The target was a CAAX prenyl protease 2/Lysostaphin resistance protein A-like domain-containing protein from Pediococcus stilesii: MKLSKVSANQARLNNIQMNAPWTAFISLGLAAPIFEELLFRKMFFGMFFKSLEKQSTLIMGVLLSSSLFALAHNPAFELTTIPYFLAGIILSLLYATTGKLRYSIIIHAINNIIGLI

The starting design was a 67-residue minibinder: MSEKEKLKAEALKKYEKVKKELDYRIELFDELKEKPPPPSGEAIALLLEHAKKTRDIADLFKEIAEN

Modelled complex:
């Protein structure tokens, strides 16, 4: 049962969706990168890596997170897995070196949009 | 507490923090899915399905950390 708290959030979402259809498209298209980056960057590095100051630890974290990201998208070992792995490396390196999830989310969303073109 | 148990507890704290963010966002999209009008309804349903699969993977990370 979702009552008063939900009502405030619902009003905000309704206003966005009704006023700007392109903002609804961008918000929905951005949502998947947000969930994926929360999982494969923020959660993965936060749970399994105490520090990324050593270059070897950073490289290992980048490779492992990128492998998991690629396999989650294409579990078969095919040529189509390679682009996900390479994109994962870029995203994980960006997150691991900056510490800022929003940068990896933005680049991820751009990459998804380019893939639609 | 042993070093292993300390590391495990730290990992689970990070899991809970991110899990809370995932759950909040899933709830928002769940509400958006229930709202007419329909132009975004199918897209919201697909994103919600994707978000729930992501949450399932997050729970798998928790299981890995606990063992």
């Amino acid at each position: 049962m979702k009552l008063s708290k939900v009502s405030a959030n619902q009003a905000r979402l309704n206003n966005i969706q009704m006023n700007a259809p392109w903002t609804a498209f961008i918000s929905l298209g951005l949502a998947a990168p947000i969930f994926e980056e929360l999982l494969f960057r923020k959660m993965f590095f936060g749970m399994f890596f105490k520090s990324l100051e050593k270059q070897s630890t950073l490289i290992m974290g980048v490779l492992l997170s990128s492998s998991l990201f690629a396999l989650a998208h294409n579990p078969a070992f095919e040529l189509t897995t390679i682009p996900y792995f390479l994109a994962g490396i870029i995203l994980s390196l960006l997150y691991a070196t900056t510490g800022k999830l929003r940068y990896s989310i933005i680049i991820h969303a751009i990459n998804n949009i380019i893939g639609l073109i | 507490m042993s070093e292993k148990e300390k590391l495990k507890a730290e990992a689970l704290k990070k899991y809970e923090k991110v899990k809370k963010e995932l759950d909040y966002r899933i709830e928002l999209f769940d509400e958006l899915k229930e709202k007419p009008p329909p132009p975004s309804g199918e897209a919201i349903a697909l994103l919600l399905e994707h978000a729930k699969k992501t949450r399932d993977i997050a729970d798998l990370f928790k299981e890995i950390a606990e063992n």

The site was a helical, largely hydrophobic surface running from the target's A31 and F35 through L39 and M43 to M47 and F48, with charges at E36 and K42. The binder laid two helices, joined by a loop, against it. All structures and outcomes here were computed rather than measured. Each variant was built on and compared with the best design so far, called the reference.

## Variant 1

K14E, P38A and T54I together ranked far better and became the reference. In the binder's second helix, I54 kept the threonine's contacts with target F35 and L39 and added E36, plausibly suiting this greasy patch better than a hydroxyl. In the first helix, E14 gained a salt bridge to target K50, although E21 lost its own to target K42. Loop position 38 made no steady contact.

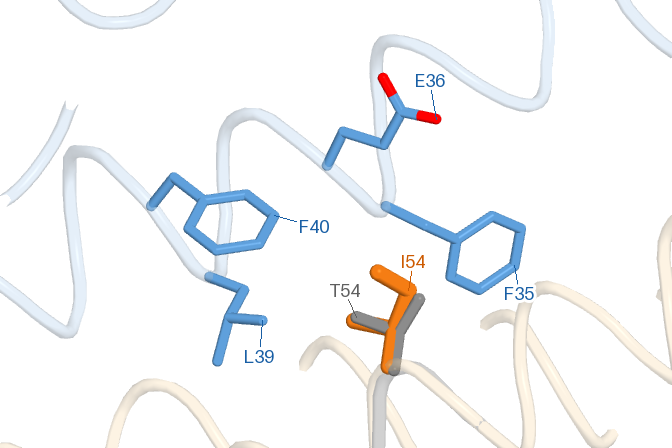
T54I near target F35, E36, L39 and F40, with the old binder laid onto the new pose, the old side chain gray, the new orange and target residues blue. Dashes in these pictures mark polar contacts in a single prediction; the text goes by what most predictions agree on, which may be fewer bonds.

## Variant 2

E14M, E49W and F61G ranked far worse, leaving no reliable pose. The binder's F61 had lain against target L39, M43, F44, M47, F48 and L68, which glycine could hardly replace. Salt bridges from E14 and E49 to target K50 and R12 were also forfeited.

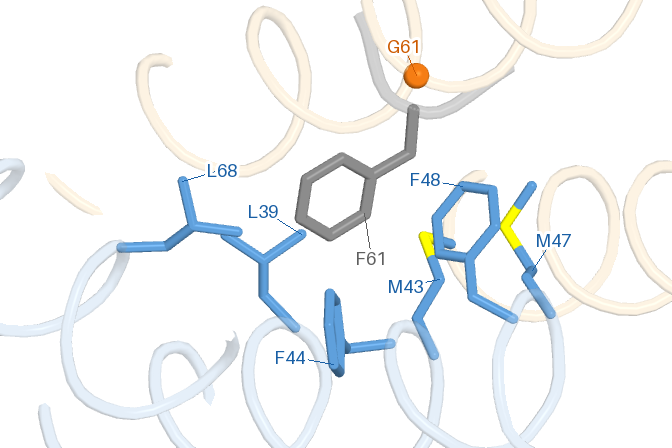
F61G near target L39, M43, F44, M47, F48 and L68, with the variant laid onto the earlier pose.

## Variant 3

P36Q, A38D and L47Y ranked far better, and all were carried forward. The binder's Y47 met the same target residues as leucine had (S27, A31, A32 and F35), and neither loop position held a steady contact. Binder E14 gained a salt bridge to target K42, but the contacts did not readily explain so large a gain.

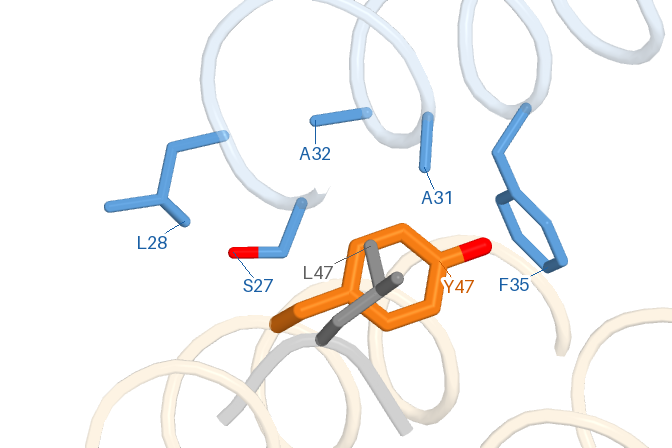
L47Y near target S27, L28, A31, A32 and F35.

## Variant 4

L46Q, R55M and I57E were predicted to be severely damaging, and no dependable pose emerged. The binder's L46 had rested on target R12, I16 and L28, and I57 on L39 and F40, whereas R55 only grazed F35. Making two hydrophobic contact residues polar was the likely cost.

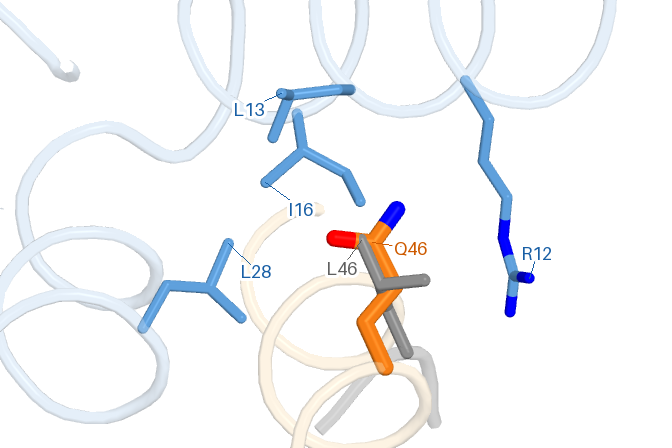
L46Q near target R12, L13, I16 and L28, with the variant laid onto the earlier pose.

## Variant 5

The combination of E42D, L46M and F61P ranked worse. Binder D42 kept the salt bridge to target R12, and M46 added target L13. P61, however, reached only M47 and F48 of the target's hydrophobic cluster, and proline may also have strained the helix.

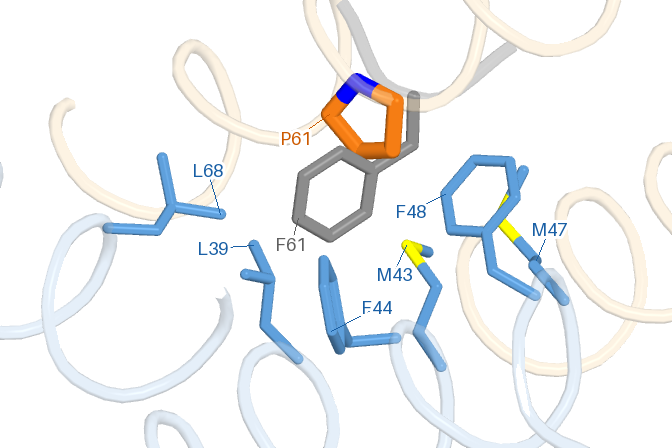
F61P near target L39, M43, F44, M47, F48 and L68.

## Variant 6

E21H, E42L and F61Y were predicted to be damaging. The binder's Y61 retained the phenylalanine's contacts and hydrogen-bonded to the backbone of target L39. L42 gave up the salt bridge to target R12, and H21 largely withdrew from target L38. Either loss, or a hydroxyl in oily surroundings, could have been responsible.

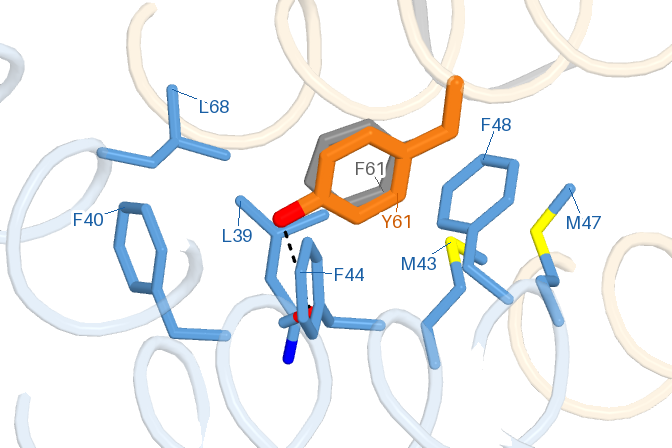
F61Y near target L39, F40, M43, F44, M47, F48 and L68.

## Variant 7

With K19Y, A51K and K62S, the design ranked worse. Binder Y19 settled against target M43, and position 62 remained marginal. K51 lost the alanine's contact with target F35, suggesting that a long, charged side chain fitted poorly beside that ring.

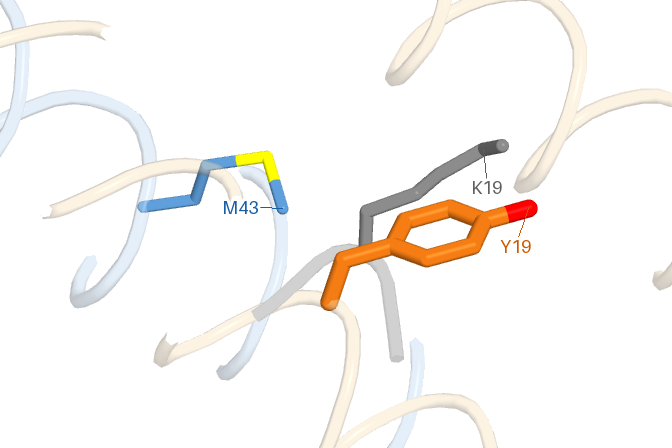
K19Y near target M43.

## Variant 8

R25L, K33L and L48E were predicted to be advantageous, giving a new reference. The binder's K33 had made no steady contact, but L33 lay on target T23, I26 and S27, while nearby F29 gained target I26 and L30. This extension of the first helix's hydrophobic face probably mattered, since L25 only brushed the target and E48 stayed clear. Binder E21 also took over the salt bridge to target K42 from E14.

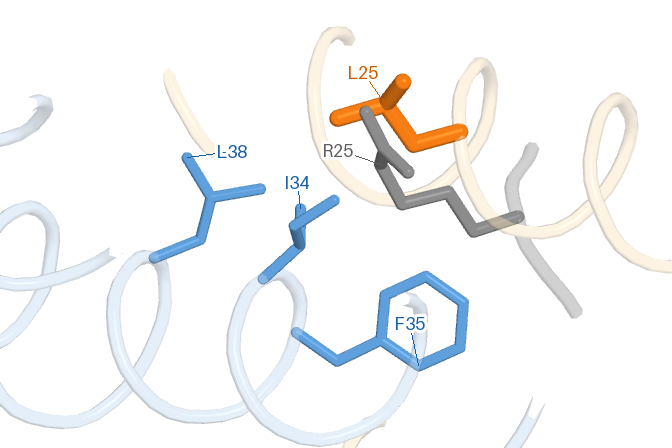
R25L near target I34, F35 and L38.

## Variant 9

Y15W, E16K and L32I were predicted to be tolerated, without displacing the reference. Binder W15 covered target M43 and M47 as tyrosine had, I32 kept target I26, and position 16 remained outside the interface.

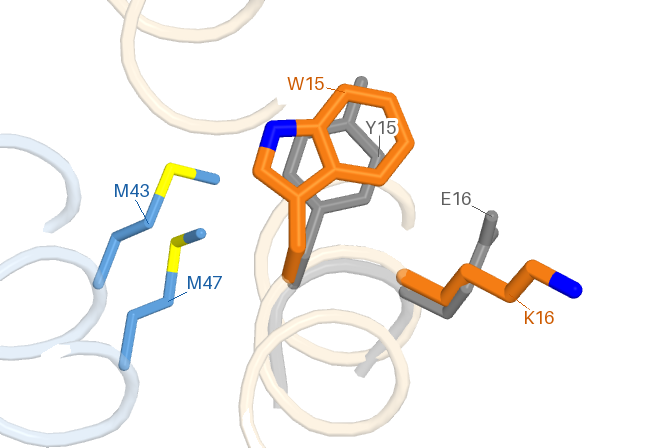
Y15W and E16K, with target M43 and M47.

## Variant 10

I26F, L33A and Y47H ranked about level with the reference, which stayed. Binder F26 still met target F35, while A33 largely let go of target T23, I26 and S27. H47 kept its packing and added a hydrogen bond to target S27, perhaps compensating.

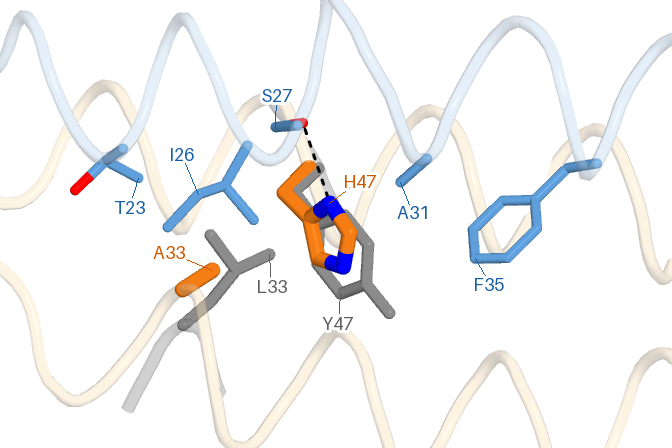
Y47H and L33A near target T23, I26, S27, A31 and F35.

## Variant 11

E21W, Q36T and F61W left the ranking essentially unchanged and were not kept. Binder W61 stayed in the hydrophobic cluster, exchanging target L68 for F40, and T36 hydrogen-bonded to target T23. W21 lost the salt bridge to target K42, but binder E14 picked it up.

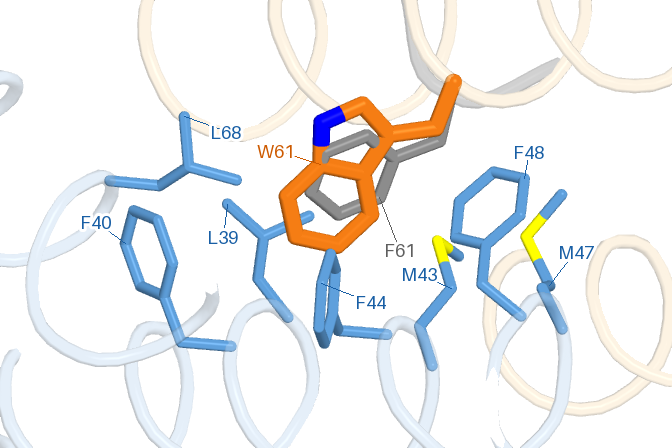
F61W near target L39, F40, M43, F44, M47, F48 and L68.

## Variant 12

V18I, L33M and A43L were predicted to be tolerated, and the reference stood. Binder M33 reproduced the leucine's contacts, I18 lost target L38, and L43 spread from target T23 to I16 and A24. The wider contact brought no net gain.

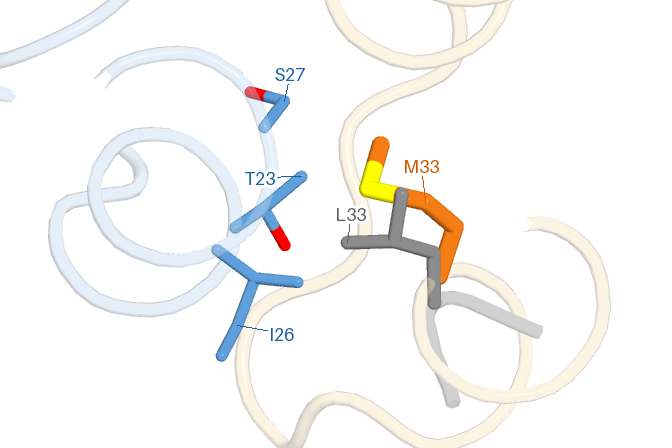
L33M near target T23, I26 and S27.

## Variant 13

L22W, L46W and K53V ranked worse. Binder W46 reached well beyond target R12 and I16, to L13, S27, L28 and A32. Yet W22 lost target L38, V53 lost the hydrogen bond to the backbone of target A72, and binder H50 and I54 left target F35. The added bulk may have disturbed the central packing.

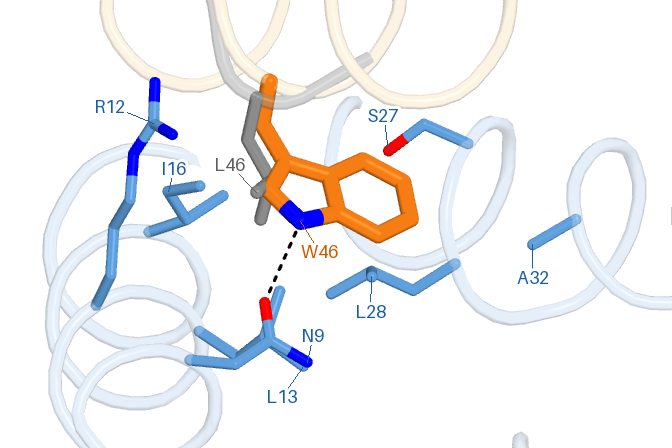
L46W near target N9, R12, L13, I16, S27, L28 and A32.

## Variant 14

The predicted effect of E21D, L33A and P37S was damaging. The binder's shorter D21 no longer bridged to target K42, and A33 only skimmed target T23, to which S37 kept a backbone hydrogen bond. L33A had been tolerated in variant 10, so its cost may have depended on the accompanying substitutions.

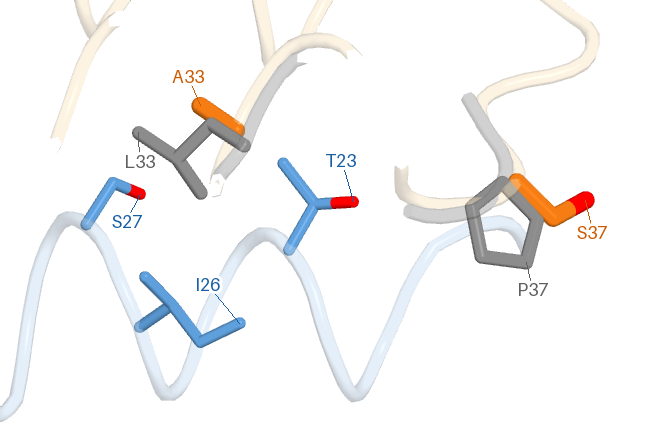
L33A and P37S near target T23, I26 and S27.

## Variant 15

L33Y, K53Y and K62L ranked below the reference. Binder Y33 added hydrogen bonds to target S27, while Y47 lost its contact there. Y53 kept the hydrogen bond to target A72, and L62 remained peripheral. The contacts offered little explanation beyond possible crowding at S27.

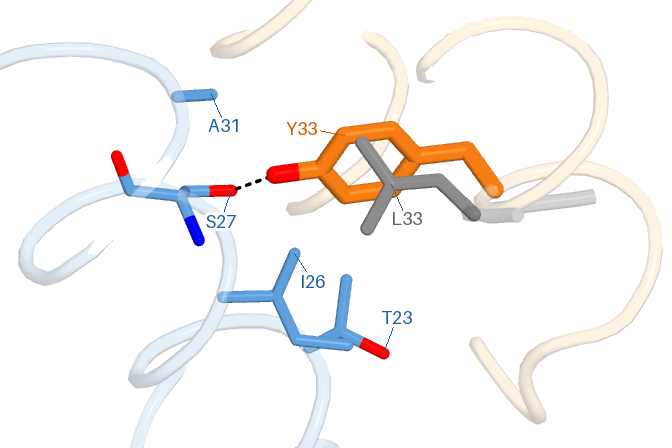
L33Y near target T23, I26, S27 and A31.

## Variant 16

Y15F, Y47E and F61E ranked far worse, with no credible pose. Carboxylates replaced the binder's rings against target F35 and the cluster around M43 and F44. The cost of burying charge seemed a likelier cause than the hydroxyl removed from binder Y15.

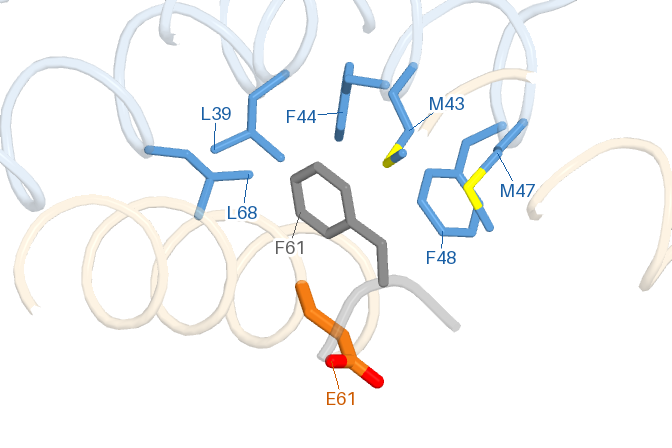
F61E near target L39, M43, F44, M47, F48 and L68, with the variant laid onto the earlier pose.

## Variant 17

F29L, Y47F and I54L ranked much like the reference and were not adopted. Binder L29 shed target I26, L30 and I34, F47 lost target S27, and L54 matched the isoleucine's contacts. All three still touched target F35, which may have sufficed.

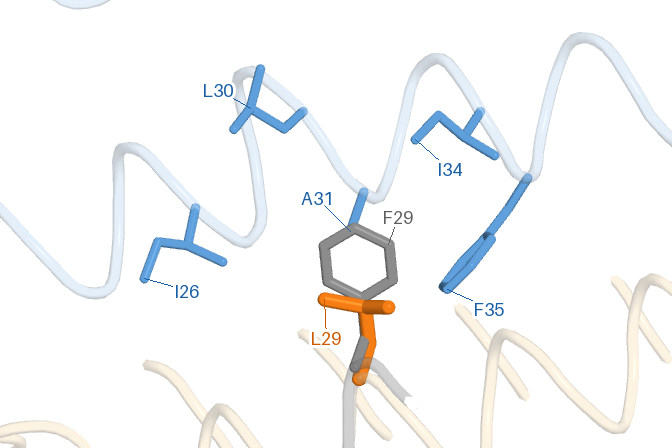
F29L near target I26, L30, A31, I34 and F35.

## Variant 18

L33F, L46I and A58I were predicted to be strongly damaging. Each binder position kept its target partners: T23, I26 and S27 for F33, R12 and I16 for I46, and M43 for I58. The contacts did not explain the drop, though added bulk or β-branching may have fitted badly.

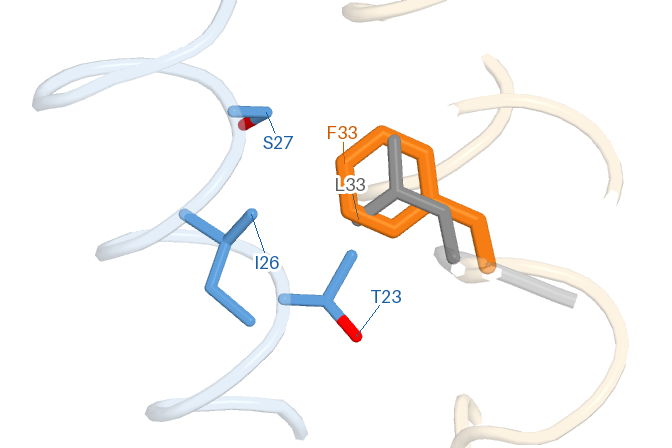
L33F near target T23, I26 and S27.

## Variant 19

Y15F, K17R and I57P ranked far worse. Binder F15 kept target M43 and M47, and R17 avoided the lysine's close approach to the like-charged target K42. P57 still touched target L39, but binder K53, one turn away, lost its hydrogen bond to target A72, consistent with proline distorting the helix.

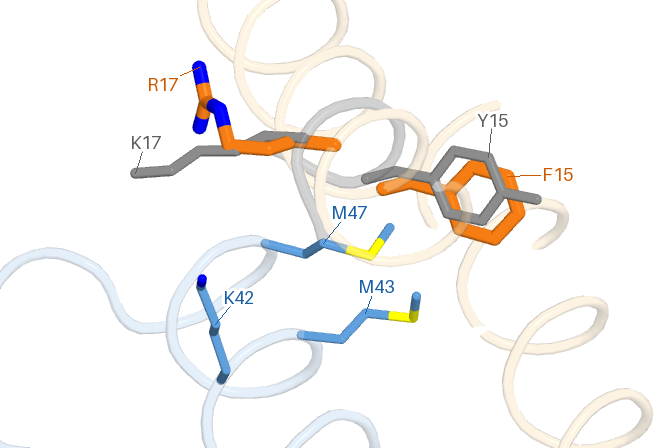
Y15F and K17R near target K42, M43 and M47.

## The resulting design

Variant 8 was the best overall, ranking far better than the start with a confidently predicted interface. It carried K14E, R25L, K33L, P36Q, P38D, L47Y, L48E and T54I.

Its sequence was: MSEKEKLKAEALKEYEKVKKELDYLIELFDELLEKQPDPSGEAIALYEEHAKKIRDIADLFKEIAEN

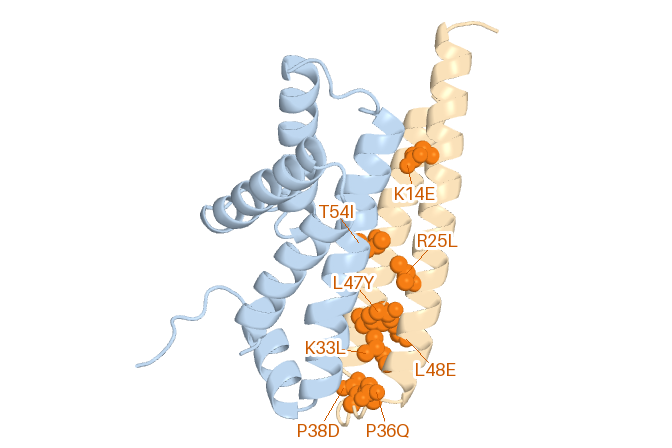
The final complex, with the target pale blue, the binder pale orange and side chains that differ from the start as orange spheres.

## What this target wants

The predictions favored a continuous hydrophobic face across both binder helices, although substitutions always came in threes, so individual preferences remain inferences. Binder position 61 suited a large, nonpolar ring, phenylalanine or tryptophan, against the target's cluster from L39 to F48. Binder Y15, V18 and A58 covered target M43, while L22, I26, F29, Y47 and I54 surrounded target F35. Position 54 accepted isoleucine or leucine, and 47 an uncharged ring. At 33, leucine or methionine suited target T23, I26 and S27, whereas aromatic residues appeared only in variants that ranked worse. Every variant replacing binder L46 or I57 also fell.

Around this face, the favored design paired binder E42 and E49 with target R12 and placed a glutamate by target K42, with hydrogen bonds from binder H50 to target E36 and from K53 to the backbone of target A72. The predictions argued against charge in the hydrophobic core, proline or glycine in the second helix, and probably large replacements for binder A51 and A58. Extra contacts or hydrogen bonds alone were no assurance of a better ranking.